Q: The target is a WG repeat-containing protein from the Terrabacteria group, with this sequence: MVTMLFTFNEKGLIDTVYTDSRGRIVDDKIVPTPWQGRFWNYAEHSGMLVPLDGEVAWLLPDSIKPYWRGHITKIDYEFAQ

The starting design is an antibody Fv: VH: QVQLQQSGAELVKPGASVKLSCKASGYGALYKEIHWVKQRPGQGLEWIGEILPKYGAKNYNQIFEGKATLTVDKSSTTAYLQLSSLTSEDSAVYYCARAGGTYTGFSYWGQGTSVTVSS VL: DIVMTQSPSSLTVTAGEKVTMTCKSSQSLLDSSSGLNFLTWYQQIPGQPPKLLIYWASTRKSGVPDRFTGSGSGTDFTLTISSVQAEDLAVYYCQNLASLVYTFGVGTKLELK

Predicted starting complex, target first:
Amino acid sequence: MVTMLFTFNEKGLIDTVYTDSRGRIVDDKIVPTPWQGRFWNYAEHSGMLVPLDGEVAWLLPDSIKPYWRGHITKIDYEFAQ
Amino acid sequence: QVQLQQSGAELVKPGASVKLSCKASGYGALYKEIHWVKQRPGQGLEWIGEILPKYGAKNYNQIFEGKATLTVDKSSTTAYLQLSSLTSEDSAVYYCARAGGTYTGFSYWGQGTSVTVSS
Amino acid sequence: DIVMTQSPSSLTVTAGEKVTMTCKSSQSLLDSSSGLNFLTWYQQIPGQPPKLLIYWASTRKSGVPDRFTGSGSGTDFTLTISSVQAEDLAVYYCQNLASLVYTFGVGTKLELK
């Protein structure tokens, strides 16, 4: 079971997501490590606010260590009918 | 709703240590990084570092490593800045601050704590 | 670390004048992933904490008057006040958020004649 906690920016949009324990590979071993996702640069797309940018990081005792950052260049929606 | 309440002014002697506090209030305060910023009298701002209360994760500006130690009391959501081996160069106002969003800068500031190191 | 250089160090102007001040970084603040410049401007009135004005180089924080405009990209950034008012007398700082150390410029002091 993975529990995720969300925080919100000053505009009330999702800013961060946290989980206490995510599998981190260190020297071929899996080490449970706290984890952070960040979201920013919201844009309206088909009536919905979507964060175009995201970043993920390990939360280490002496470091907040980002290891991936992504940007959405194209969004297509498919609605259930 | 977001409030950062800092401890009162400090008058200290050279060579001593001091521990400044910043109490964060509001729902979810454990999950918001607390930043520390130094401002010498009549001078600009220096970023000291950050700490995330829930996890204790922190980053330092390397020029403050050995000078500054960031800690937190999770139960009270209080961040601490400890300054060691004080000199006149450490006389400053110390702010705690919090971002309003990712990579947007600091929207919320404490009132500042004045530290005076007198010989 | 990214060095932030602000100029001029001070400005003395008449109320209603247009004011321009600059901030230059030793390395690009452009985030290649997002296309945003991670540069923030603050206003600090004496005796008060800094107040955030503009983030991502050109986005005004909610509640900041329209007379404040941020512009620039990469290493060269500008804060413009289209018509200076008495309450704008302050020191203005830029801040880098593109690197691991969030360095500030030394500030530009705005004074009225």
């Amino acid at each position: 079971m993975v529990t995720m906690l969300f925080t919100f920016n000053e505009k009330g949009l999702i800013d961060t997501v946290y989980t206490d324990s995510r599998g981190r590979i260190v020297d071929d071993k899996i080490v449970p490590t706290p984890w952070q996702g960040r979201f920013w640069n919201y844009a309206e797309h088909s009536g919905m606010l979507v964060p175009l940018d995201g970043e993920v990081a390990w939360l280490l005792p002496d470091s907040i260590k980002p290891y991936w950052r992504g940007h959405i260049t194209k969004i297509d929606y498919e609605f259930a009918q | 709703q977001v409030q950062l309440q800092q401890s009162g002014a400090e008058l200290v002697k050279p060579g001593a240590s001091v521990k400044l506090s910043c109490k964060a209030s509001g729902y979810g305060a454990l999950y918001k990084e607390i930043h520390w910023v130094k401002q010498r009298p009549g001078q600009g701002l220096e970023w000291i570092g950050e700490i995330l209360p829930k996890y204790g994760a922190k980053n330092y500006n390397q020029i403050f490593e050995g000078k500054a130690t960031l800690t937190v009391d999770k139960s009270s959501t209080t961040a601490y800045l400890q300054l060691s081996s004080l000199t006149s160069e450490d006389s400053a106002v110390y702010y705690c601050a919090r971002a309003g969003g990712t990579y947007t800068g600091f929207s919320y500031w404490g009132q500042g704590t004045s530290v005076t190191v007198s010989s | 670390d990214i060095v932030m250089t602000q100029s001029p160090s001070s400005l003395t102007v008449t109320a209603g004048e247009k004011v321009t001040m600059t901030c230059k970084s030793s390395q690009s603040l452009l985030d290649s992933s997002s296309g945003l410049n991670f540069l923030t401007w603050y206003q600090q009135i004496p005796g008060q904490p800094p107040k955030l004005l503009i983030y991502w180089a050109s986005t005004r924080k909610s509640g900041v008057p329209d007379r404040f405009t941020g512009s620039g990209s990469g290493t060269d950034f500008t804060l413009t006040i289209s018509s200076v008012q008495a309450e704008d007398l302050a020191v203005y700082y830029c801040q880098n958020l593109a690197s691991l150390v969030y360095t500030f410029g030394v500030g530009t002091k705005l004074e009225l004649k």

How does it sit on the target?

A: All the structures and binding effects discussed here come from a model that predicts structure, and none is measured in a laboratory. Numbering runs sequentially along each chain. Binder residues are marked VH or VL, and unmarked residues are the target's.

CDR-H1 lies against Leu5, Thr7 and Tyr18 and reaches Gln36 and Arg38, while CDR-H2 covers Leu59 and Ile64. CDR-H3 stretches from Glu10 and Asp15 to Trp40, Glu55 and Arg69. VL meets the surface around Trp40, Asn41 and Arg69, as well as Glu10 and Lys11.

Q: VH Tyr108, in CDR-H3, only grazes Glu10. What does VH Y108E do?

A: The design is inferior by the score, so the start remains the template, meaning the best design so far. VH Glu108 finds no lasting contact, and hydrogen bonds to Phe8 and Lys11 disappear elsewhere. A negative charge near Glu10 may be unwelcome.

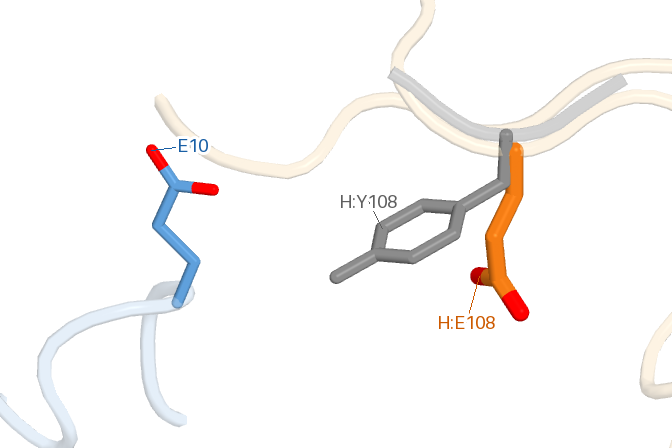
VH Y108E beside Glu10, with the old side chain in gray, the new one in orange and the target residue in blue. The close-ups each come from a single predicted structure, whose polar contacts are dashed; the discussion ignores those that don't recur across predictions.

Q: VH Glu50 rests against Ile64. VH Tyr103 lies on Trp40 and hydrogen bonds to Glu55 and Arg69. What about VH E50V with VH Y103E?

A: By the score, this is far inferior. The model cannot place the binder reliably, so there are no new contacts to interpret. Replacing an aromatic ring with an acid beside Glu55 is a plausible cause, though either substitution could contribute.

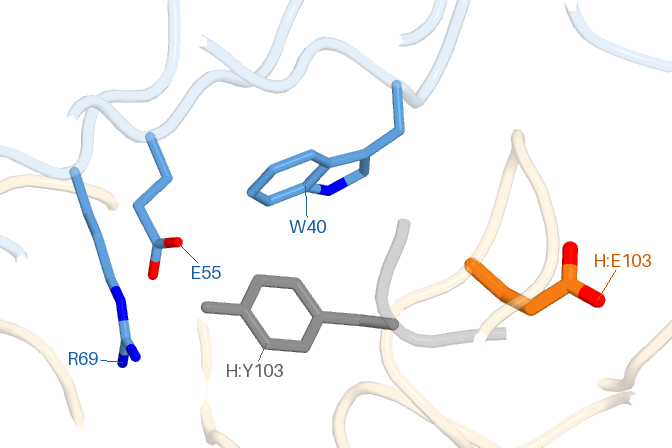
VH Y103E with target residues Trp40, Glu55 and Arg69.

Q: Suppose that tyrosine becomes glycine, VH Y103G, together with VH A57S, where alanine touches Leu59 and Ile64?

A: The result is far inferior to the template. VH Ser57 keeps those neighbors and adds hydrogen bonds to the backbone of Leu59 and Leu60, but VH Gly103 holds on to nothing. Losing the tyrosine's ring and hydroxyl probably outweighs whatever the serine offers.

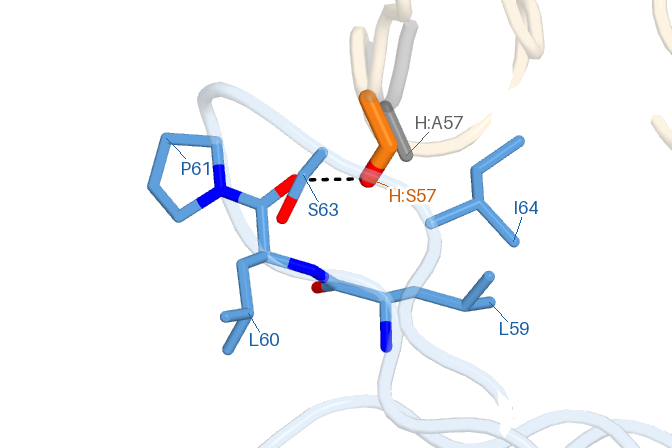
VH A57S among target residues Leu59, Leu60, Pro61, Ser63 and Ile64.

Q: VL Leu36 leans on Asn41, and the framework residue VL Tyr55 hydrogen bonds to Lys11. How do VL L36A and VL Y55N fare together?

A: They come out about level by the score and are not kept. Both contacts vanish, while VH Lys32 gains a hydrogen bond to Thr7 and VL Ser33 gains one to His71. Either the lost contacts matter little or the gains offset them.

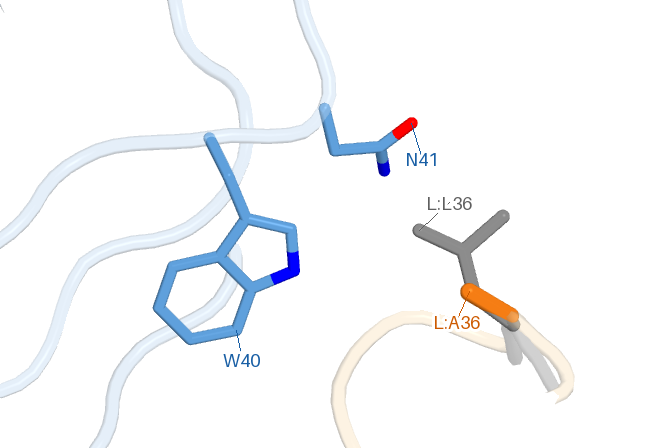
VL L36A near target residues Trp40 and Asn41.

Q: VH Gly100, in CDR-H3, hydrogen bonds to Glu10, backbone to backbone. What happens with VH G100R?

A: That design is inferior by the score. The arginine lies along Asn9 and Glu10 and bonds to the Phe8 backbone. However, the original backbone bond goes, as do those from VH Lys32 to Phe8 and VH Glu33 to Gln36. The long side chain seems to displace CDR-H1.

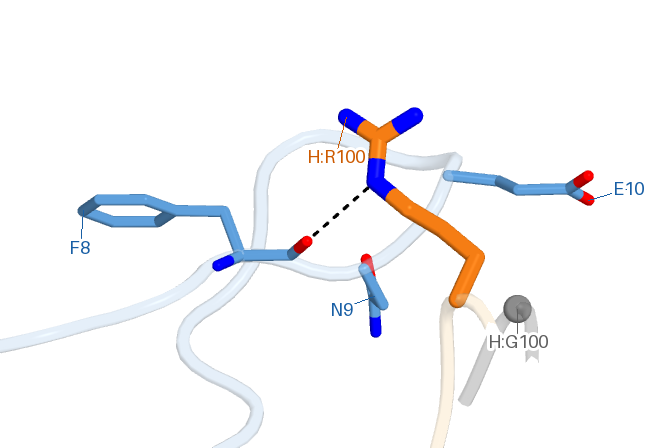
VH G100R with target residues Phe8, Asn9 and Glu10.

Q: And VH G100A, at the same glycine?

A: The score is essentially unchanged, and the template keeps glycine. Alanine touches Glu10 without the backbone bond, and VH Tyr108 replaces VH Ser107 as a hydrogen-bond partner of Glu10. A methyl group apparently fits with some rearrangement.

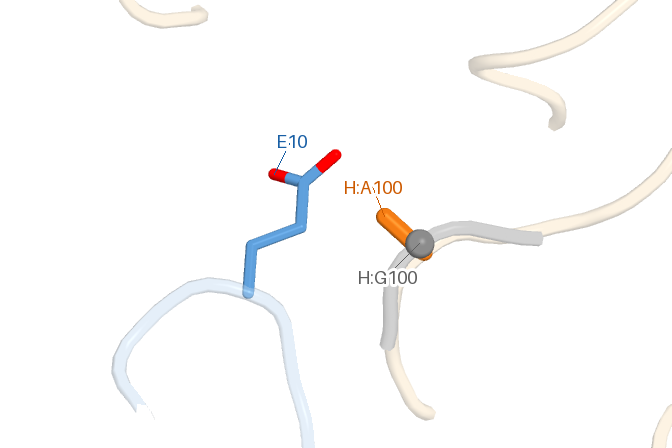
VH G100A next to target residue Glu10.

Q: VL Phe38 sits against Trp40, and VH Tyr108 brushes Glu10. What comes of VL F38D plus VH Y108S?

A: A far inferior design by the score. VH Ser108 still brushes Glu10, but VL Asp38 leaves Trp40 and only skims Arg69. Taking an aromatic partner from the tryptophan is likely costly, although the loss of VH Tyr108 may share the blame.

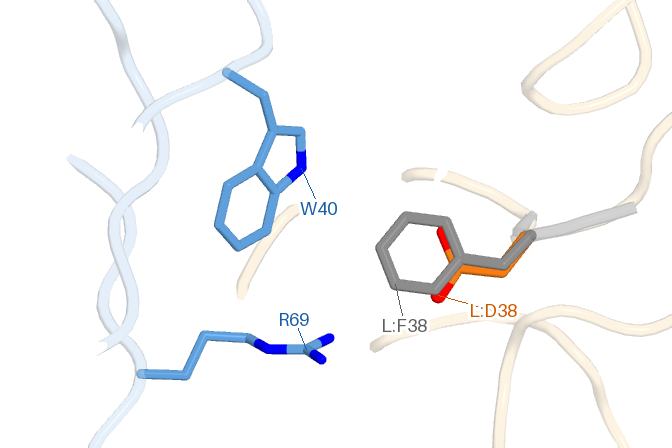
VL F38D with target residues Trp40 and Arg69.

Q: VL Ala98, in CDR-L3, has no consistent contact with the target. Does VL A98L change anything?

A: It is superior by the score and joins the template. The leucine makes only glancing contact with Arg69, and the bond from VL Tyr55 to Lys11 is lost, so the contacts do not explain the gain. The larger side chain might support the neighboring loops.

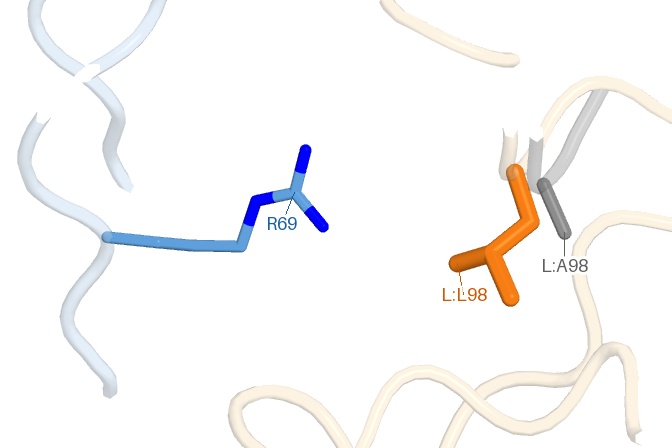
VL A98L near target residue Arg69.

Q: In CDR-H2, VH Tyr55 touches Tyr18, Pro34 and Leu59 and hydrogen bonds to Asp20, while VH Ala57 meets Leu59 and Ile64. What about VH Y55P with VH A57S?

A: The pair is superior by the score, and both substitutions carry forward. Proline stays against Pro34 and Leu59, and serine adds a hydrogen bond to the Leu60 backbone. VH Lys54 now rests on Tyr18 and forms a salt bridge with Asp20, though VH Tyr31 loses Thr7 and its backbone bond to Tyr18. Proline may set the loop in a useful shape, but neither substitution can be credited alone.

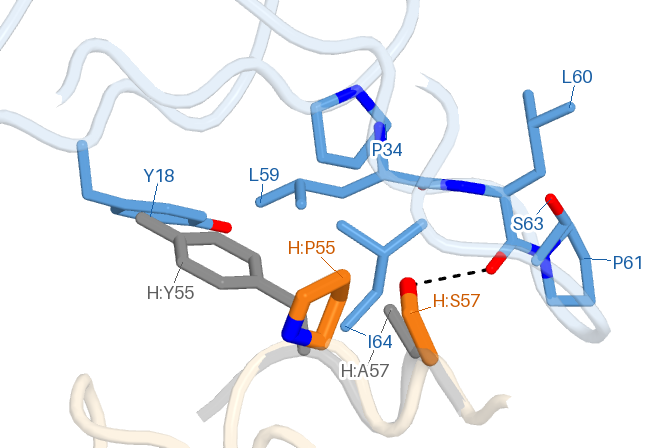
VH Y55P and VH A57S with target residues including Tyr18, Pro34, Leu59, Leu60 and Ile64.

Q: VH Ser57 now bonds to Leu60. VL Asp31 forms a salt bridge with Arg69 but lies near the like-charged Asp53. How does VH S57E with VL D31N compare?

A: It is far inferior to the template. The glutamate lies against Leu59, Leu60 and Pro61 without the hydrogen bond, and neighboring VH Lys58 loses its backbone pairing with Ser63. VL Asn31 has no salt bridge and scarcely reaches Trp40 and Arg69. A larger, charged residue probably suits the nonpolar patch poorly, though the VL change may also count.

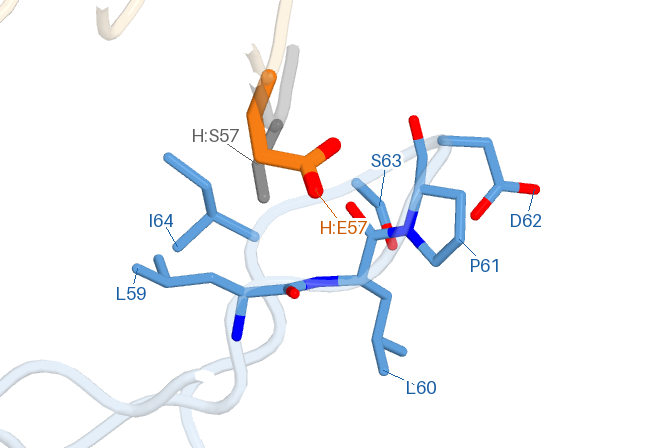
VH S57E beside the target stretch from Leu59 to Ile64.

Q: VH Tyr31, in CDR-H1, nestles against Leu5 and Tyr18. What does VH Y31D give?

A: An inferior design by the score. Aspartate touches Thr7 instead, and nearby VH Tyr27 loses the contacts with Phe6 and Phe8 that it has in the template. VH Lys32 gains a salt bridge to Asp15, which apparently cannot make up for the lost hydrophobic packing.

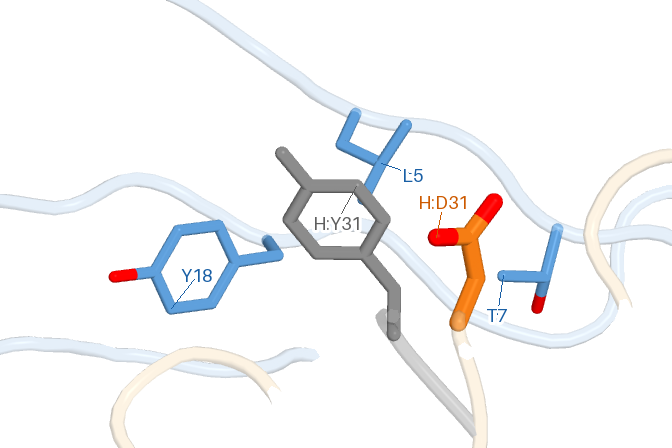
VH Y31D with target residues Leu5, Thr7 and Tyr18.

Q: VH Thr102 hydrogen bonds to Asp15 and touches Arg38 and Trp40, and VL Phe38 also meets Trp40. What about VH T102S with VL F38Y?

A: By the score this design is superior, and it becomes the template. Serine retains the threonine's contacts and adds a hydrogen bond to Arg38, while VL Tyr38 hydrogen bonds to Trp40. VH Tyr103 also reaches Arg38, though VL Asp31 loses its salt bridge. These conservative changes plausibly refine the polar fit, but their separate shares are unknown.

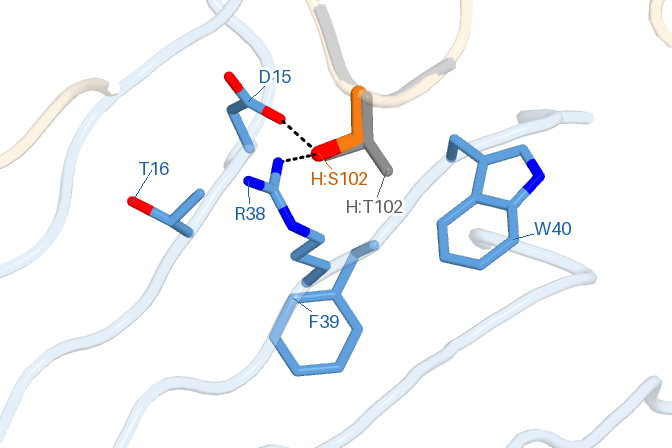
VH T102S among target residues Asp15, Thr16, Arg38, Phe39 and Trp40.

Q: VH Gly101 lightly touches Asn9 and Asp15, and VH Tyr103 now spans Arg38, Trp40, Glu55 and Arg69. How do VH G101R and VH Y103Q do?

A: Together they are inferior by the score. Glutamine keeps only Trp40. Arginine forms a salt bridge with Glu10 but comes close to the positive Lys11, and Glu10 parts from VH Ser107, VH Tyr108 and VL Lys61. The new bridge seems to replace existing contacts while the tyrosine's work goes largely undone.

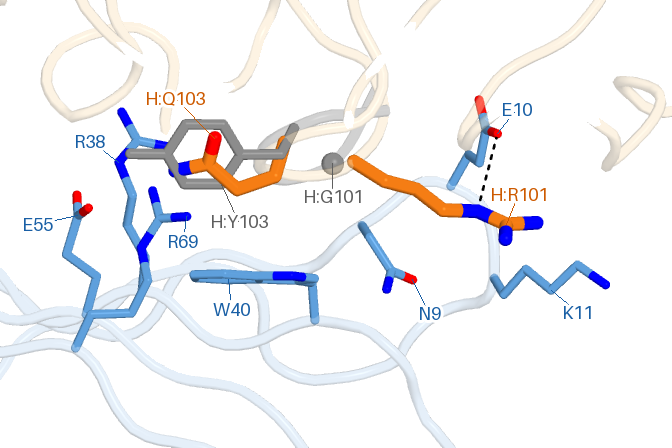
VH Y103Q and VH G101R with target residues including Glu10, Lys11, Trp40, Glu55 and Arg69.

Q: What if that glycine takes an acid, VH G101E, alongside VL Y55H, where tyrosine now just skims Lys11?

A: The design is far inferior by the score. VH Glu101 hardly reaches Trp40, and VL His55 has no stable partner. VH Ser102 loses its backbone bond to Asp15, and links to Gln36 and Asp20 also go. Repulsion from Asp15 or the loss of glycine's flexibility could be responsible, though the histidine's part is not separated out.

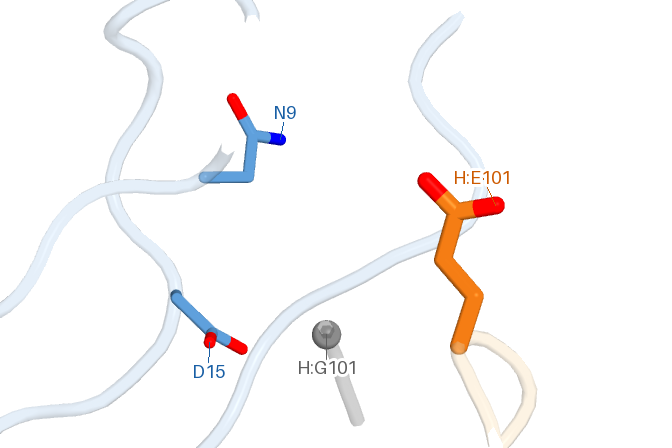
VH G101E near target residues Asn9 and Asp15.

Q: With VH Tyr31 on Leu5 and Tyr18, and VH Gly100 bonded to the Glu10 backbone, what follows from VH Y31T plus VH G100N?

A: That combination is inferior to the template. Asparagine makes its own hydrogen bond to Glu10, while threonine shifts to Thr7 and VH Tyr27 again loses Phe6 and Phe8. The resemblance to VH Y31D suggests that the missing ring is part of the cause.

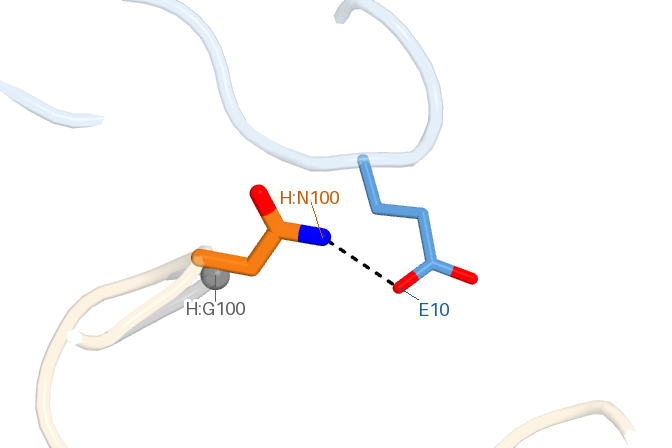
VH G100N beside target residue Glu10.

Q: VH Lys58 pairs its backbone with that of Ser63, and VL Lys61 forms a salt bridge with Glu10. What about VH K58T and VL K61R?

A: They roughly tie with the template, which stays as it is. Both interactions persist, presumably because a backbone bond depends little on the side chain and arginine preserves the positive charge.

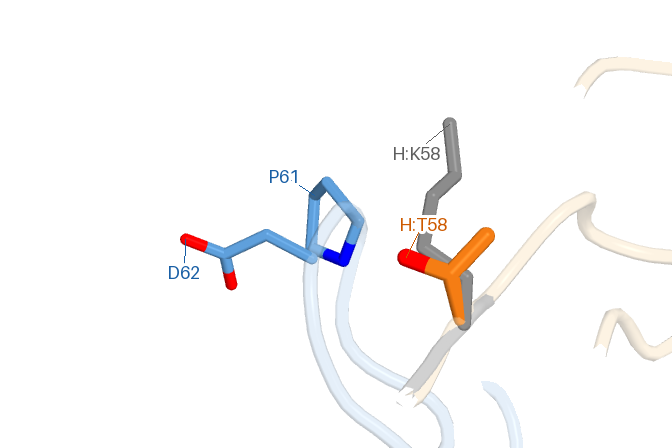
VH K58T near target residues Pro61 and Asp62.

Q: VL Leu36, in CDR-L1, rests on Asn41. How does VL L36F turn out?

A: It is inferior by the score and is dropped. Phenylalanine touches Asn41 too, so the contacts offer no explanation. The rigid, bulkier ring may simply fit less comfortably.

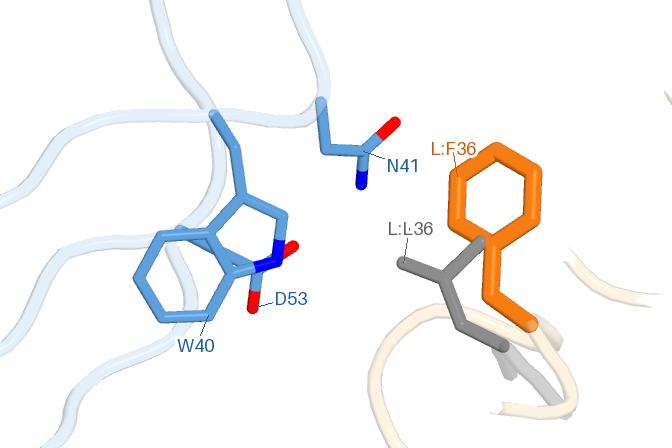
VL L36F with target residues Trp40, Asn41 and Asp53.

Q: Which design is best overall?

A: The one carrying VH Y55P, VH A57S, VH T102S, VL F38Y and VL A98L. It is far superior to the start by the score, and its interface is predicted with confidence. Its sequence is: VH: QVQLQQSGAELVKPGASVKLSCKASGYGALYKEIHWVKQRPGQGLEWIGEILPKPGSKNYNQIFEGKATLTVDKSSTTAYLQLSSLTSEDSAVYYCARAGGSYTGFSYWGQGTSVTVSS VL: DIVMTQSPSSLTVTAGEKVTMTCKSSQSLLDSSSGLNYLTWYQQIPGQPPKLLIYWASTRKSGVPDRFTGSGSGTDFTLTISSVQAEDLAVYYCQNLLSLVYTFGVGTKLELK

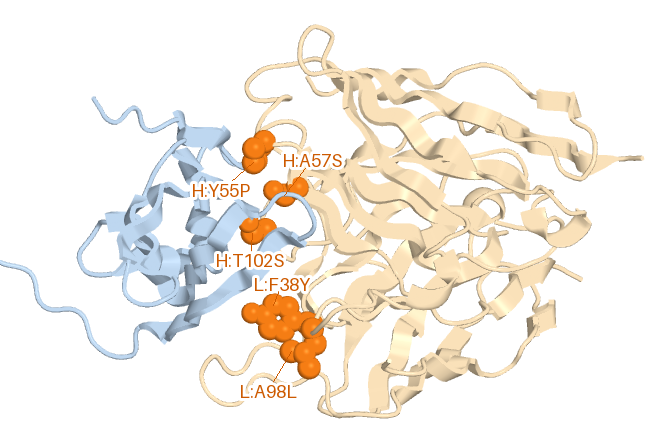
The whole final complex, with the target in pale blue, the binder in pale orange and the side chains that differ from the start as orange spheres.

Q: So what does this target want from a binder?

A: The predictions favor aromatic residues around Trp40. VH Tyr103 covers it while bonding to Glu55 and Arg69, and VL Tyr38 and VL Trp56 meet it too. Every design lacking VH Tyr103 is inferior, although each carries another substitution. A ring is also preferred at VH position 31, against Leu5 and Tyr18.

Close to the target's surface, the predictions favor compact residues: VH Ser102 bonding to Asp15 and Arg38, VH Pro55 with VH Ser57 over the Leu59 patch, glycine or alanine at VH position 100, and glycine at VH position 101. Leucine is preferred to alanine at VL position 98 despite little direct contact.

The best design also matches charges, setting VH Glu33 against Arg38, VH Lys54 against Asp20 and VL Lys61 against Glu10, where arginine appears to serve equally well.

For predicted binding, the things to avoid are new acids in place of aromatic or small interface residues, long side chains at VH positions 100 and 101, and phenylalanine at VL position 36. An added hydrogen bond or salt bridge has to be weighed against the contacts it displaces.